# Mutations in an antibody Fv directed at the Ada metal binding domain

The target is the metal binding domain of Ada from Bacteroidota. The site is a patch of loops, strands and helices where basic side chains surround a cysteine-rich core.

Target sequence: MIKHADIGSPSFTTSRKLKQMIDDQWVKYGGNAKLKIYGTLQCASGKRMKAMNRVFFSSEQEAVAHGFRPCGHCMRDAYLKWKTRKEIIPKP

Starting Fv: VH: DVQLVESGGGLVQPGGSRKLSCAASGFTFSSSEMHWVRQAPEMGLEWVAYITGKEGKAYYGDTVKGRFTISRDNPKNTLFLQMTSLRSEDTAMYYCARPYYTGGYSAYAFDYWGQGTSVTVSS VL: NIMLTQSPSSLAVSAGERVTMSCKSTQSSIDFWTEKPLLAWYQQKPGQSPKLLIYWASTRASGVPDRFTGSGSGTDFTLTINSVQPEDLAVYYCHQRDADITFGGGTKLEIK

The predicted pose of the binder on its target:
């Protein structure tokens, strides 16, 4: 899990570094650490979130391991699967 | 101007089938998620199904899953709802609806509704 | 599934009065990037299809008069009509969109 704040303060340099990480496929998913919800980078594109809440993942497995659930809008199939697993493995 | 016009309703027997249509105009239909929402007589609103734009992925409410099929014809700007195994509880006004888009992303609220088409399931 | 409970189920007021109605959800519904509440209000006049009044809990849709105000956050939301007009006779529905897409049971507003 990569926190946006750990990439750098808000700047052109930080935005370019994040874009390079995405282009190199080191980052494939975004998330909100406050809400524990992750989604596709396309779902986050053009939207604003406080940098302190932004996190990034290389895989769905990484996001789930950190206790994040998939977004019900941009990742509806994954959300439905997560909902079934929630019934079998209750969240603490 | 955005317009949504439903058609294909009417009287049908229990266990029967019916296909509803929604003609869309005034927006880029192929890019828009499209929904069916129904309202039984003297009842509230119930979401029925939606279909994504280009990928055409369909999702259903629990009460209709396995019996209804949502589909779209993007070149003809038309949304469909194929209903089968109809029950009396499917009697309703059926609306097609579009999510509102502002600031380049969806507000996940329906700002455009058709006038509806009525389906009556009666023996 | 996320349930929306509206109250009261109906009310009758005189024109010019202030009206409030409640929508309570069993779970918060939020856009995870913007953190905007995904709660909307619709007006349905007799014989008409629903009309969007409020989205993001408190933002008025285009052409909606200033007398309509949405408020609240989390699971508790309110629609207020500051000075009710005769044309406000309708049923008002709240709506939330997360992975579940649900509507409240409605509040019927009558004008005495």
């Amino acid at each position: 899990m990569i926190k946006h704040a750990d990439i750098g303060s808000p700047s052109f340099t930080t935005s370019r570094k994040l874009k390079q990480m995405i282009d190199d496929q080191w980052v494939k998913y975004g998330g909100n650490a406050k809400l524990k919800i992750y989604g596709t980078l396309q779902c986050a594109s053009g939207k604003r979130m406080k940098a302190m809440n932004r996190v990034f993942f290389s895989s769905e497995q990484e996001a789930v391991a950190h206790g994040f659930r998939p977004c019900g809008h941009c990742m509806r199939d994954a959300y439905l699967k997560w909902k079934t697993r929630k019934e079998i493995i209750p969240k603490p | 101007d955005v317009q949504l016009v439903e058609s294909g309703g009417g009287l049908v027997q229990p266990g029967g089938s019916r296909k509803l249509s929604c003609a869309a105009s005034g927006f880029t239909f192929s890019s828009s998620e499209m929904h069916w929402v129904r309202q039984a007589p003297e009842m509230g609103l119930e979401w029925v199904a939606y279909i994504t734009g280009k990928e055409g992925k369909a999702y259903y409410g629990d009460t209709v899953k396995g019996r209804f099929t949502i589909s779209r014809d993007n070149p003809k700007n038309t949304l469909f709802l194929q209903m089968t195994s109809l029950r009396s509880e499917d009697t309703a006004m059926y609306y097609c609806a579009r999510p509102y888009y502002t600031g380049g992303y969806s507000a996940y609220a329906f700002d455009y509704w058709g006038q509806g088409t009525s389906v009556t399931v009666s023996s | 599934n996320i349930m929306l409970t509206q109250s009261p189920s109906s009310l009758a007021v005189s024109a010019g009065e202030r009206v409030t109605m409640s929508c309570k959800s069993t779970q918060s519904s939020i856009d995870f990037w913007t953190e905007k509440p995904l709660l909307a209000w619709y007006q349905q006049k007799p014989g008409q299809s629903p009309k969007l009044l409020i989205y993001w809990a408190s933002t008025r849709a285009s052409g909606v008069p200033d007398r309509f105000t949405g408020s609240g956050s989390g699971t508790d939301f309110t629609l207020t009509i500051n000075s009710v007009q005769p044309e406000d006779l309708a049923v008002y529905y709240c709506h939330q969109r997360d992975a579940d897409i649900t509507f409240g049971g409605g509040t019927k507003l009558e004008i005495k």

All structures and outcomes here are computed, with each effect judged by how a structure prediction model rates the interface and nothing measured in the lab. Numbering is sequential along each chain. Binder residues carry HC (heavy chain) or LC (light chain), and unprefixed residues are the target's. Each mutant is built on and compared with the reference, the best design so far.

## HC Y50→I

HC Y50, in CDR-H2, rests against R76. With isoleucine, computed binding is essentially unchanged, and the reference stays. The smaller residue makes no steady contact, suggesting that this packing contributes little.

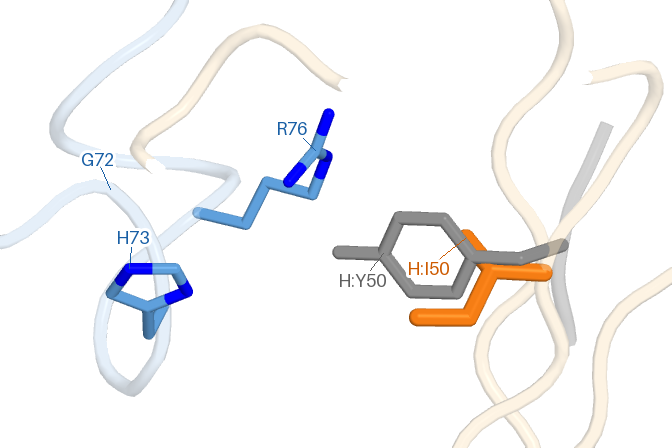
HC Y50→I beside G72, H73 and R76, with the old side chain gray, the new one orange and target residues blue. Only one of the repeated predictions is pictured each time, with dashes for its possible hydrogen bonds; the text goes by what most predictions agree on, which may be fewer bonds.

## HC Y59→F/LC R97→G/LC A99→H

HC Y59 in CDR-H2 lies against R76, D77 and L80, hydrogen-bonding to D77. In CDR-L3, LC R97 and LC A99 form backbone hydrogen bonds to H73 and R76, respectively. The mutant scores below the reference. Its pose is too uncertain to explain why.

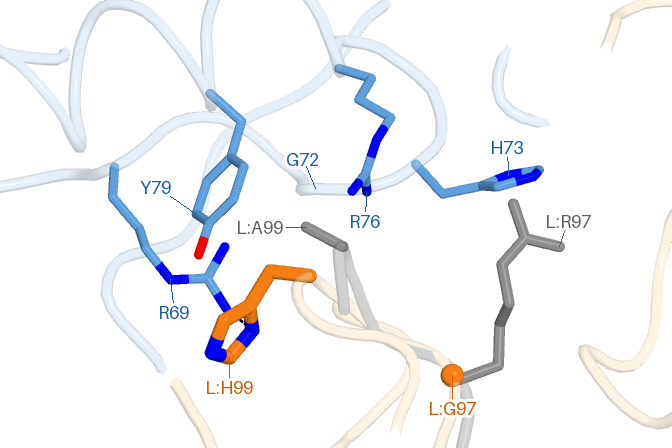
LC R97→G/LC A99→H near R69, G72, H73, R76 and Y79.

## LC W33→V

LC W33, in CDR-L1, covers G30, A44, K47, M49 and R54. The valine mutant is predicted to bind more tightly and becomes the reference. Valine sits against C43, R48 and M49. Several contacts with K47 disappear, while HC Y105 meets R48, LC F32 reaches A44 and HC Y50 hydrogen-bonds to R76. A compact side chain may let the loop settle better.

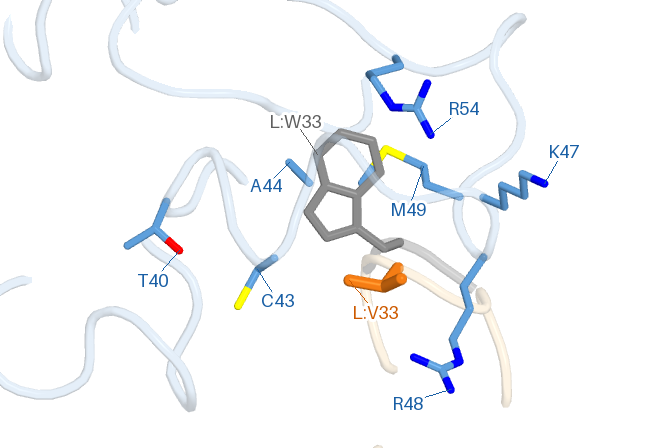
LC W33→V among C43, A44, K47, R48, M49 and R54.

## LC V33→A/LC E35→D/LC D98→Y

LC V33 touches C43, R48 and M49. LC E35 hydrogen-bonds to N32 and N53 and pairs with K34, while LC D98 forms a salt bridge with R69. Computed binding goes down sharply, and no reliable pose emerges. Shortened side chains or the lost charge could be responsible, but their effects cannot be separated.

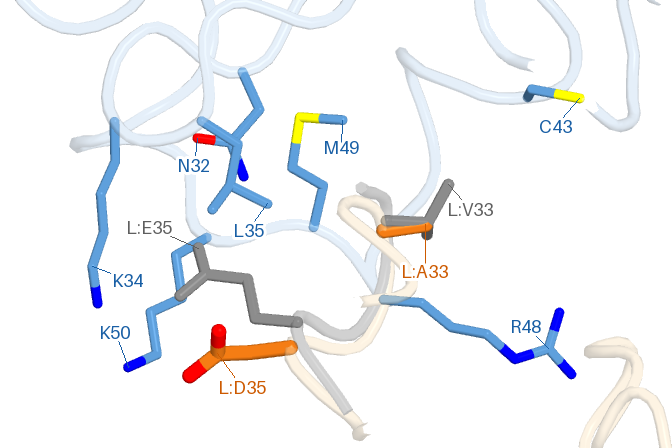
LC V33→A/LC E35→D laid onto the reference pose, near N32, K34, C43, R48 and M49.

## HC Y50→Q/LC A99→D

HC Y50 and the LC A99 backbone both hydrogen-bond to R76, and the alanine also touches G72 and Y79. The mutant scores level with the reference and is not kept. Glutamine only grazes R76, while aspartate contacts Y79 and pairs with K83, so gains and losses may cancel.

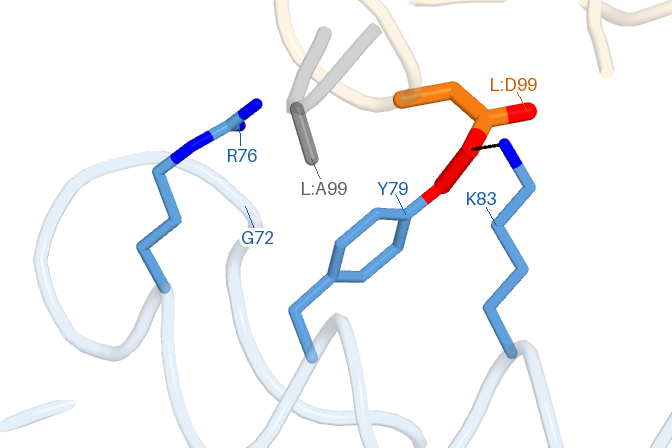
LC A99→D with G72, R76, Y79 and K83.

## LC T34→W/LC D100→L

LC T34 leans on R48, and LC D100 forms a salt bridge with K83. The pair of mutations is predicted to destabilize the complex. Tryptophan still meets R48, but leucine contacts L80 instead of K83, and LC D98 loses its bridge to R69. New polar contacts elsewhere apparently do not compensate, although neither mutation is tested alone.

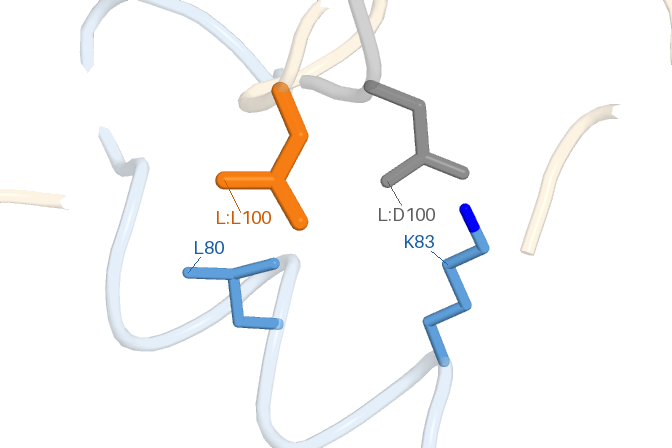
LC D100→L with L80 and K83.

## HC Y59→W/HC Y105→R/LC R97→T

HC Y59 contacts R76, D77 and L80, HC Y105 in CDR-H3 touches R48, and LC R97 lies against H73. Computed binding goes up, and all three mutations are carried forward. Tryptophan retains the R76 packing and D77 hydrogen bond, arginine stays against R48, and the threonine backbone hydrogen-bonds to H73. These modest changes do not single out a cause.

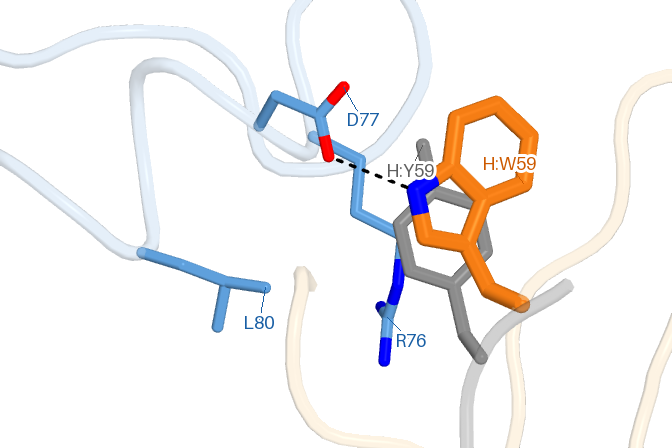
HC Y59→W beside R76, D77 and L80.

## HC W59→Y/LC V33→W

HC W59 engages R76 and D77, and LC V33 touches C43, R48 and M49. Restoring both starting residues is computed to be unfavorable. Tyrosine regains L80, and LC W33 spreads over a wider patch including S45, R54 and F56, while CDR-H3 loses contacts with R48. Bulk at LC 33 is a plausible cause, consistent with the earlier single mutation there.

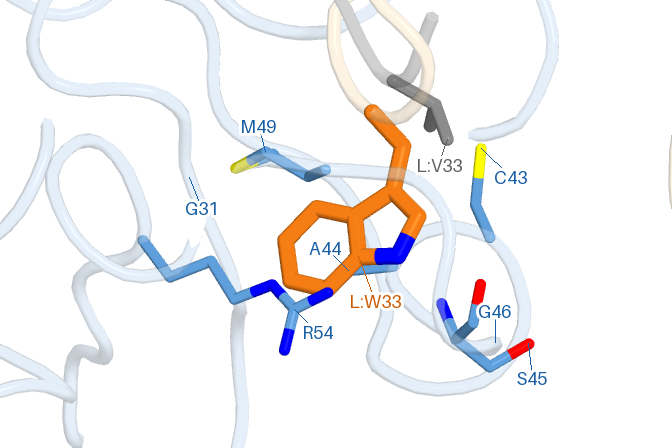
LC V33→W among C43, A44, S45, M49 and R54.

## LC D98→E/LC A99→V

LC D98 pairs with R69, while LC A99 contacts G72, R76 and Y79. This mutant scores above the reference and replaces it. Glutamate keeps the salt bridge, hydrogen-bonds to the G72 backbone, packs against G72 and H73, and bonds through its own backbone to H73 and R76. Valine packs and hydrogen-bonds with Y79. The longer acid probably suits this loop, though valine may share the credit.

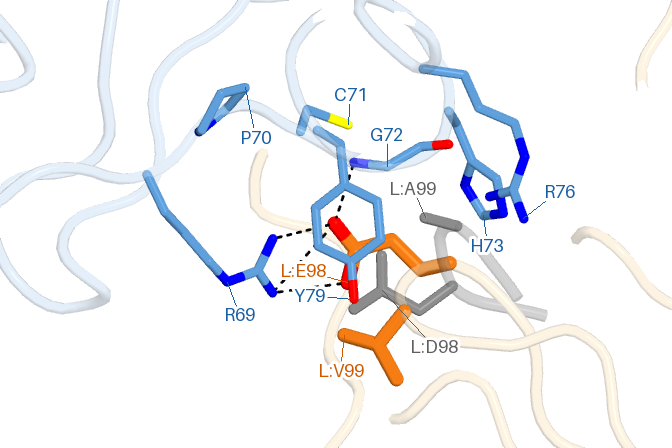
LC D98→E/LC A99→V along R69, G72, H73, R76 and Y79.

## LC V33→Y

LC V33 sits against C43, R48 and M49. With tyrosine, the Fv is predicted to bind far more weakly. The ring touches C43, G46 and R48 but leaves M49, and both HC T102 and HC R105 lose contacts with R48. As with tryptophan, an aromatic ring seems to disturb the hold of CDR-H3 on that arginine.

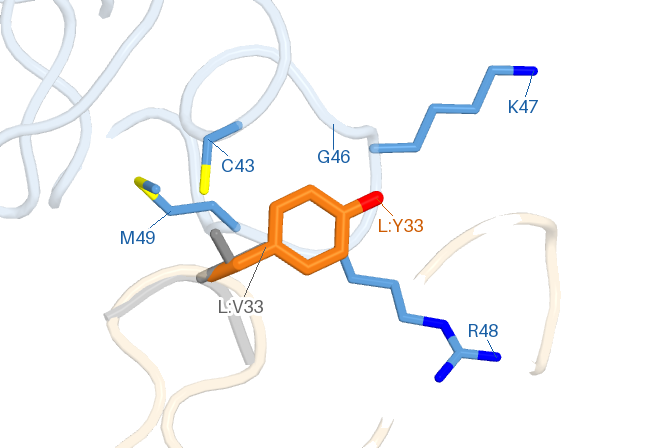
LC V33→Y beside C43, G46, R48 and M49.

## LC F32→R

LC F32 fills a pocket lined by N32, I37, Y38, G39, C43, A44, M49, C71 and C74. Arginine is computed to be strongly unfavorable. The complex cannot be placed with confidence, but burying a charge in this largely nonpolar pocket is likely to be costly.

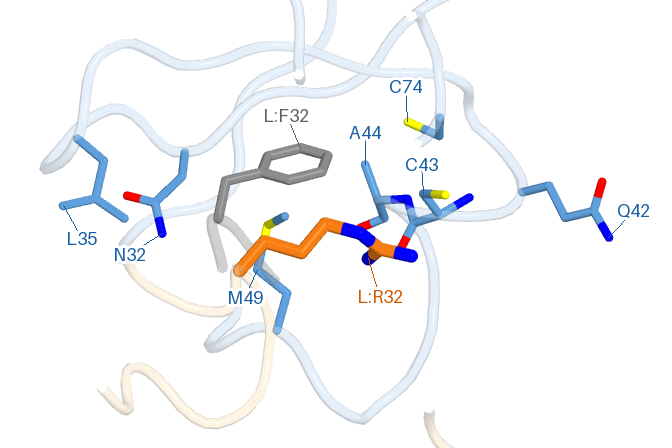
LC F32→R laid onto the reference pose, near N32, C43, A44, M49 and C74.

## LC E98→S

LC E98 links R69, G72, H73 and R76. With serine, computed binding goes down steeply. Only the backbone hydrogen bond to H73 survives, and neighboring LC T97 and LC V99 lose hydrogen bonds too. The glutamate therefore appears to position much of CDR-L3.

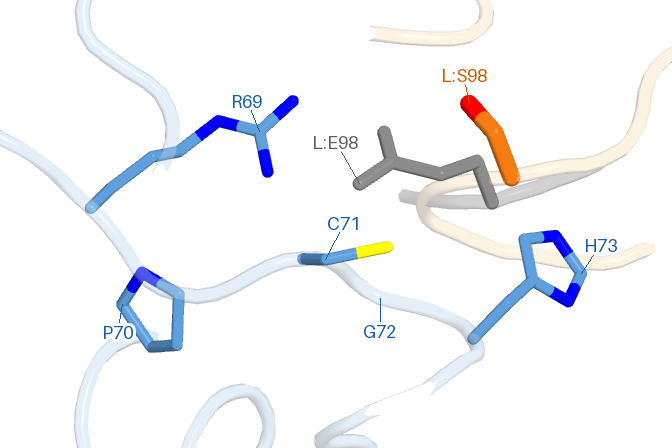
LC E98→S beside the target loop from R69 to H73.

## LC E98→I

The same glutamate, with its bonds to R69 and the G72 backbone, now gives way to isoleucine. The mutant scores far below the reference. Isoleucine merely brushes G72, and the same neighboring bonds vanish. Nonpolar bulk evidently cannot stand in for the carboxylate.

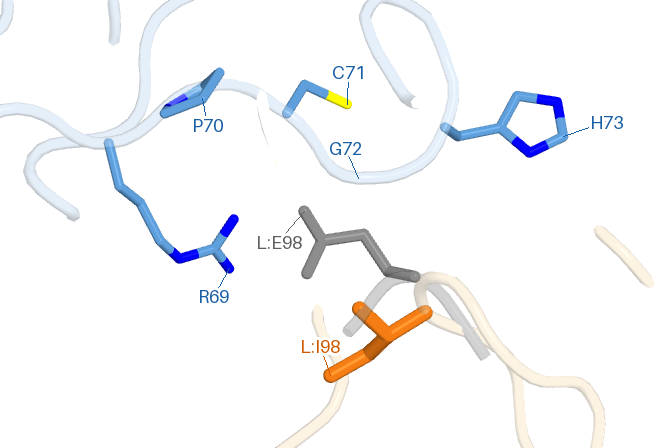
LC E98→I with R69, P70, C71, G72 and H73.

## HC W59→F

HC W59 lies against R76 and D77 and hydrogen-bonds to the latter. Phenylalanine leaves computed binding about the same, so tryptophan stays. The new ring lacks the hydrogen bond but adds L80, suggesting that aromatic packing suffices here.

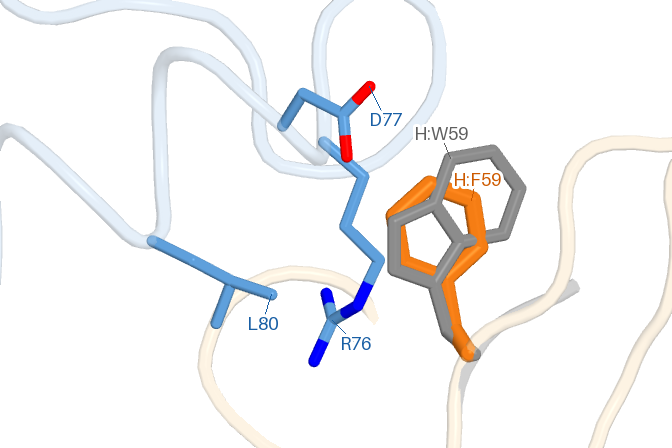
HC W59→F beside R76, D77 and L80.

## LC I30→S/LC V33→L

In CDR-L1, LC I30 touches L35, and LC V33 contacts C43, R48 and M49. Together the mutations are predicted to destabilize the complex greatly. Serine still meets L35, leucine trades R48 for A44, LC F32 loses C74, and HC R105 sits near the like charge of R48. A shifted loop may be the cause, driven by either mutation.

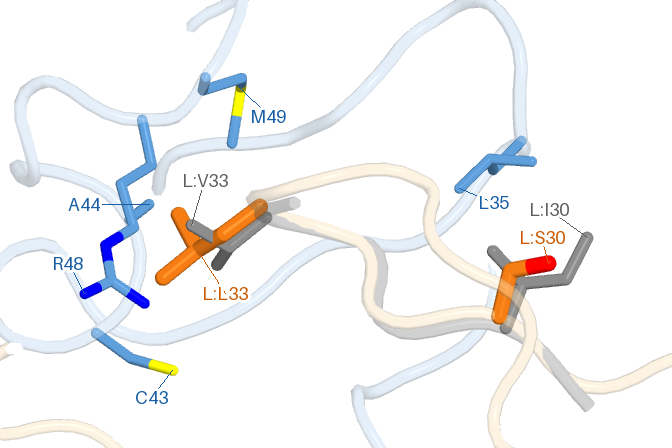
LC I30→S/LC V33→L near L35, C43, A44, R48 and M49.

## HC T102→D

HC T102, in CDR-H3, hydrogen-bonds to R48 through its backbone. Aspartate is computed to be roughly neutral and is not adopted. It keeps that bond and adds a salt bridge to R48, whose benefit may be offset by the cost of stripping water from both charges.

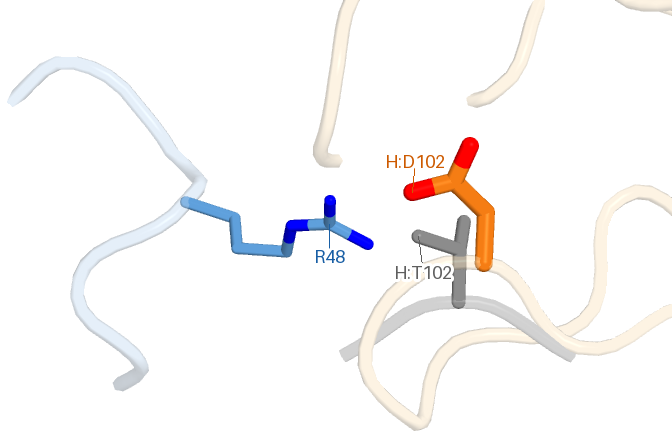
HC T102→D beside R48.

## The final design and what the target favors

The best design is the reference carrying HC Y59→W/HC Y105→R/LC W33→V/LC R97→T/LC D98→E/LC A99→V. It scores far above the starting Fv, and its interface is predicted with confidence.

Final Fv: VH: DVQLVESGGGLVQPGGSRKLSCAASGFTFSSSEMHWVRQAPEMGLEWVAYITGKEGKAWYGDTVKGRFTISRDNPKNTLFLQMTSLRSEDTAMYYCARPYYTGGRSAYAFDYWGQGTSVTVSS VL: NIMLTQSPSSLAVSAGERVTMSCKSTQSSIDFVTEKPLLAWYQQKPGQSPKLLIYWASTRASGVPDRFTGSGSGTDFTLTINSVQPEDLAVYYCHQTEVDITFGGGTKLEIK

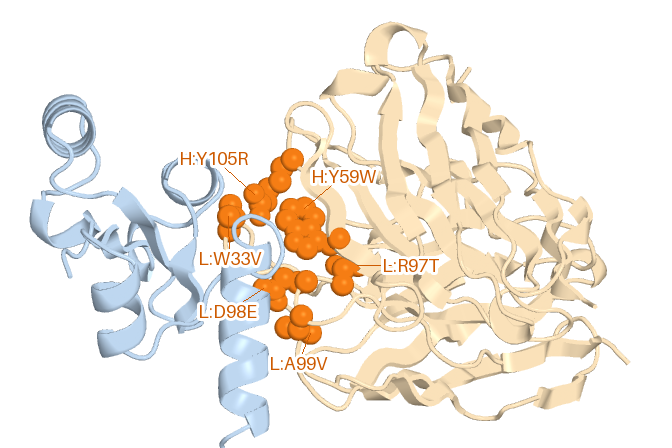
The final complex, with the target pale blue, the binder pale orange and side chains that differ from the start as orange spheres.

The predictions favor an interface anchored by the light chain. It has phenylalanine at LC 32 in the cysteine-lined pocket, compact valine at LC 33 against C43, R48 and M49, and glutamate at LC 98 reaching R69 and the G72 backbone. The acids LC E35 and LC D100 complement K34 and K83 and seem worth keeping, although each is changed only alongside other mutations.

The heavy chain appears more tolerant. Tryptophan and phenylalanine serve about equally at HC 59, and the changes tried at HC 50 and HC 102 make little difference. The predictions argue against arginine at LC 32, aromatic bulk at LC 33 and loss of the carboxylate at LC 98, and they do not reward a wider footprint or an extra salt bridge for its own sake.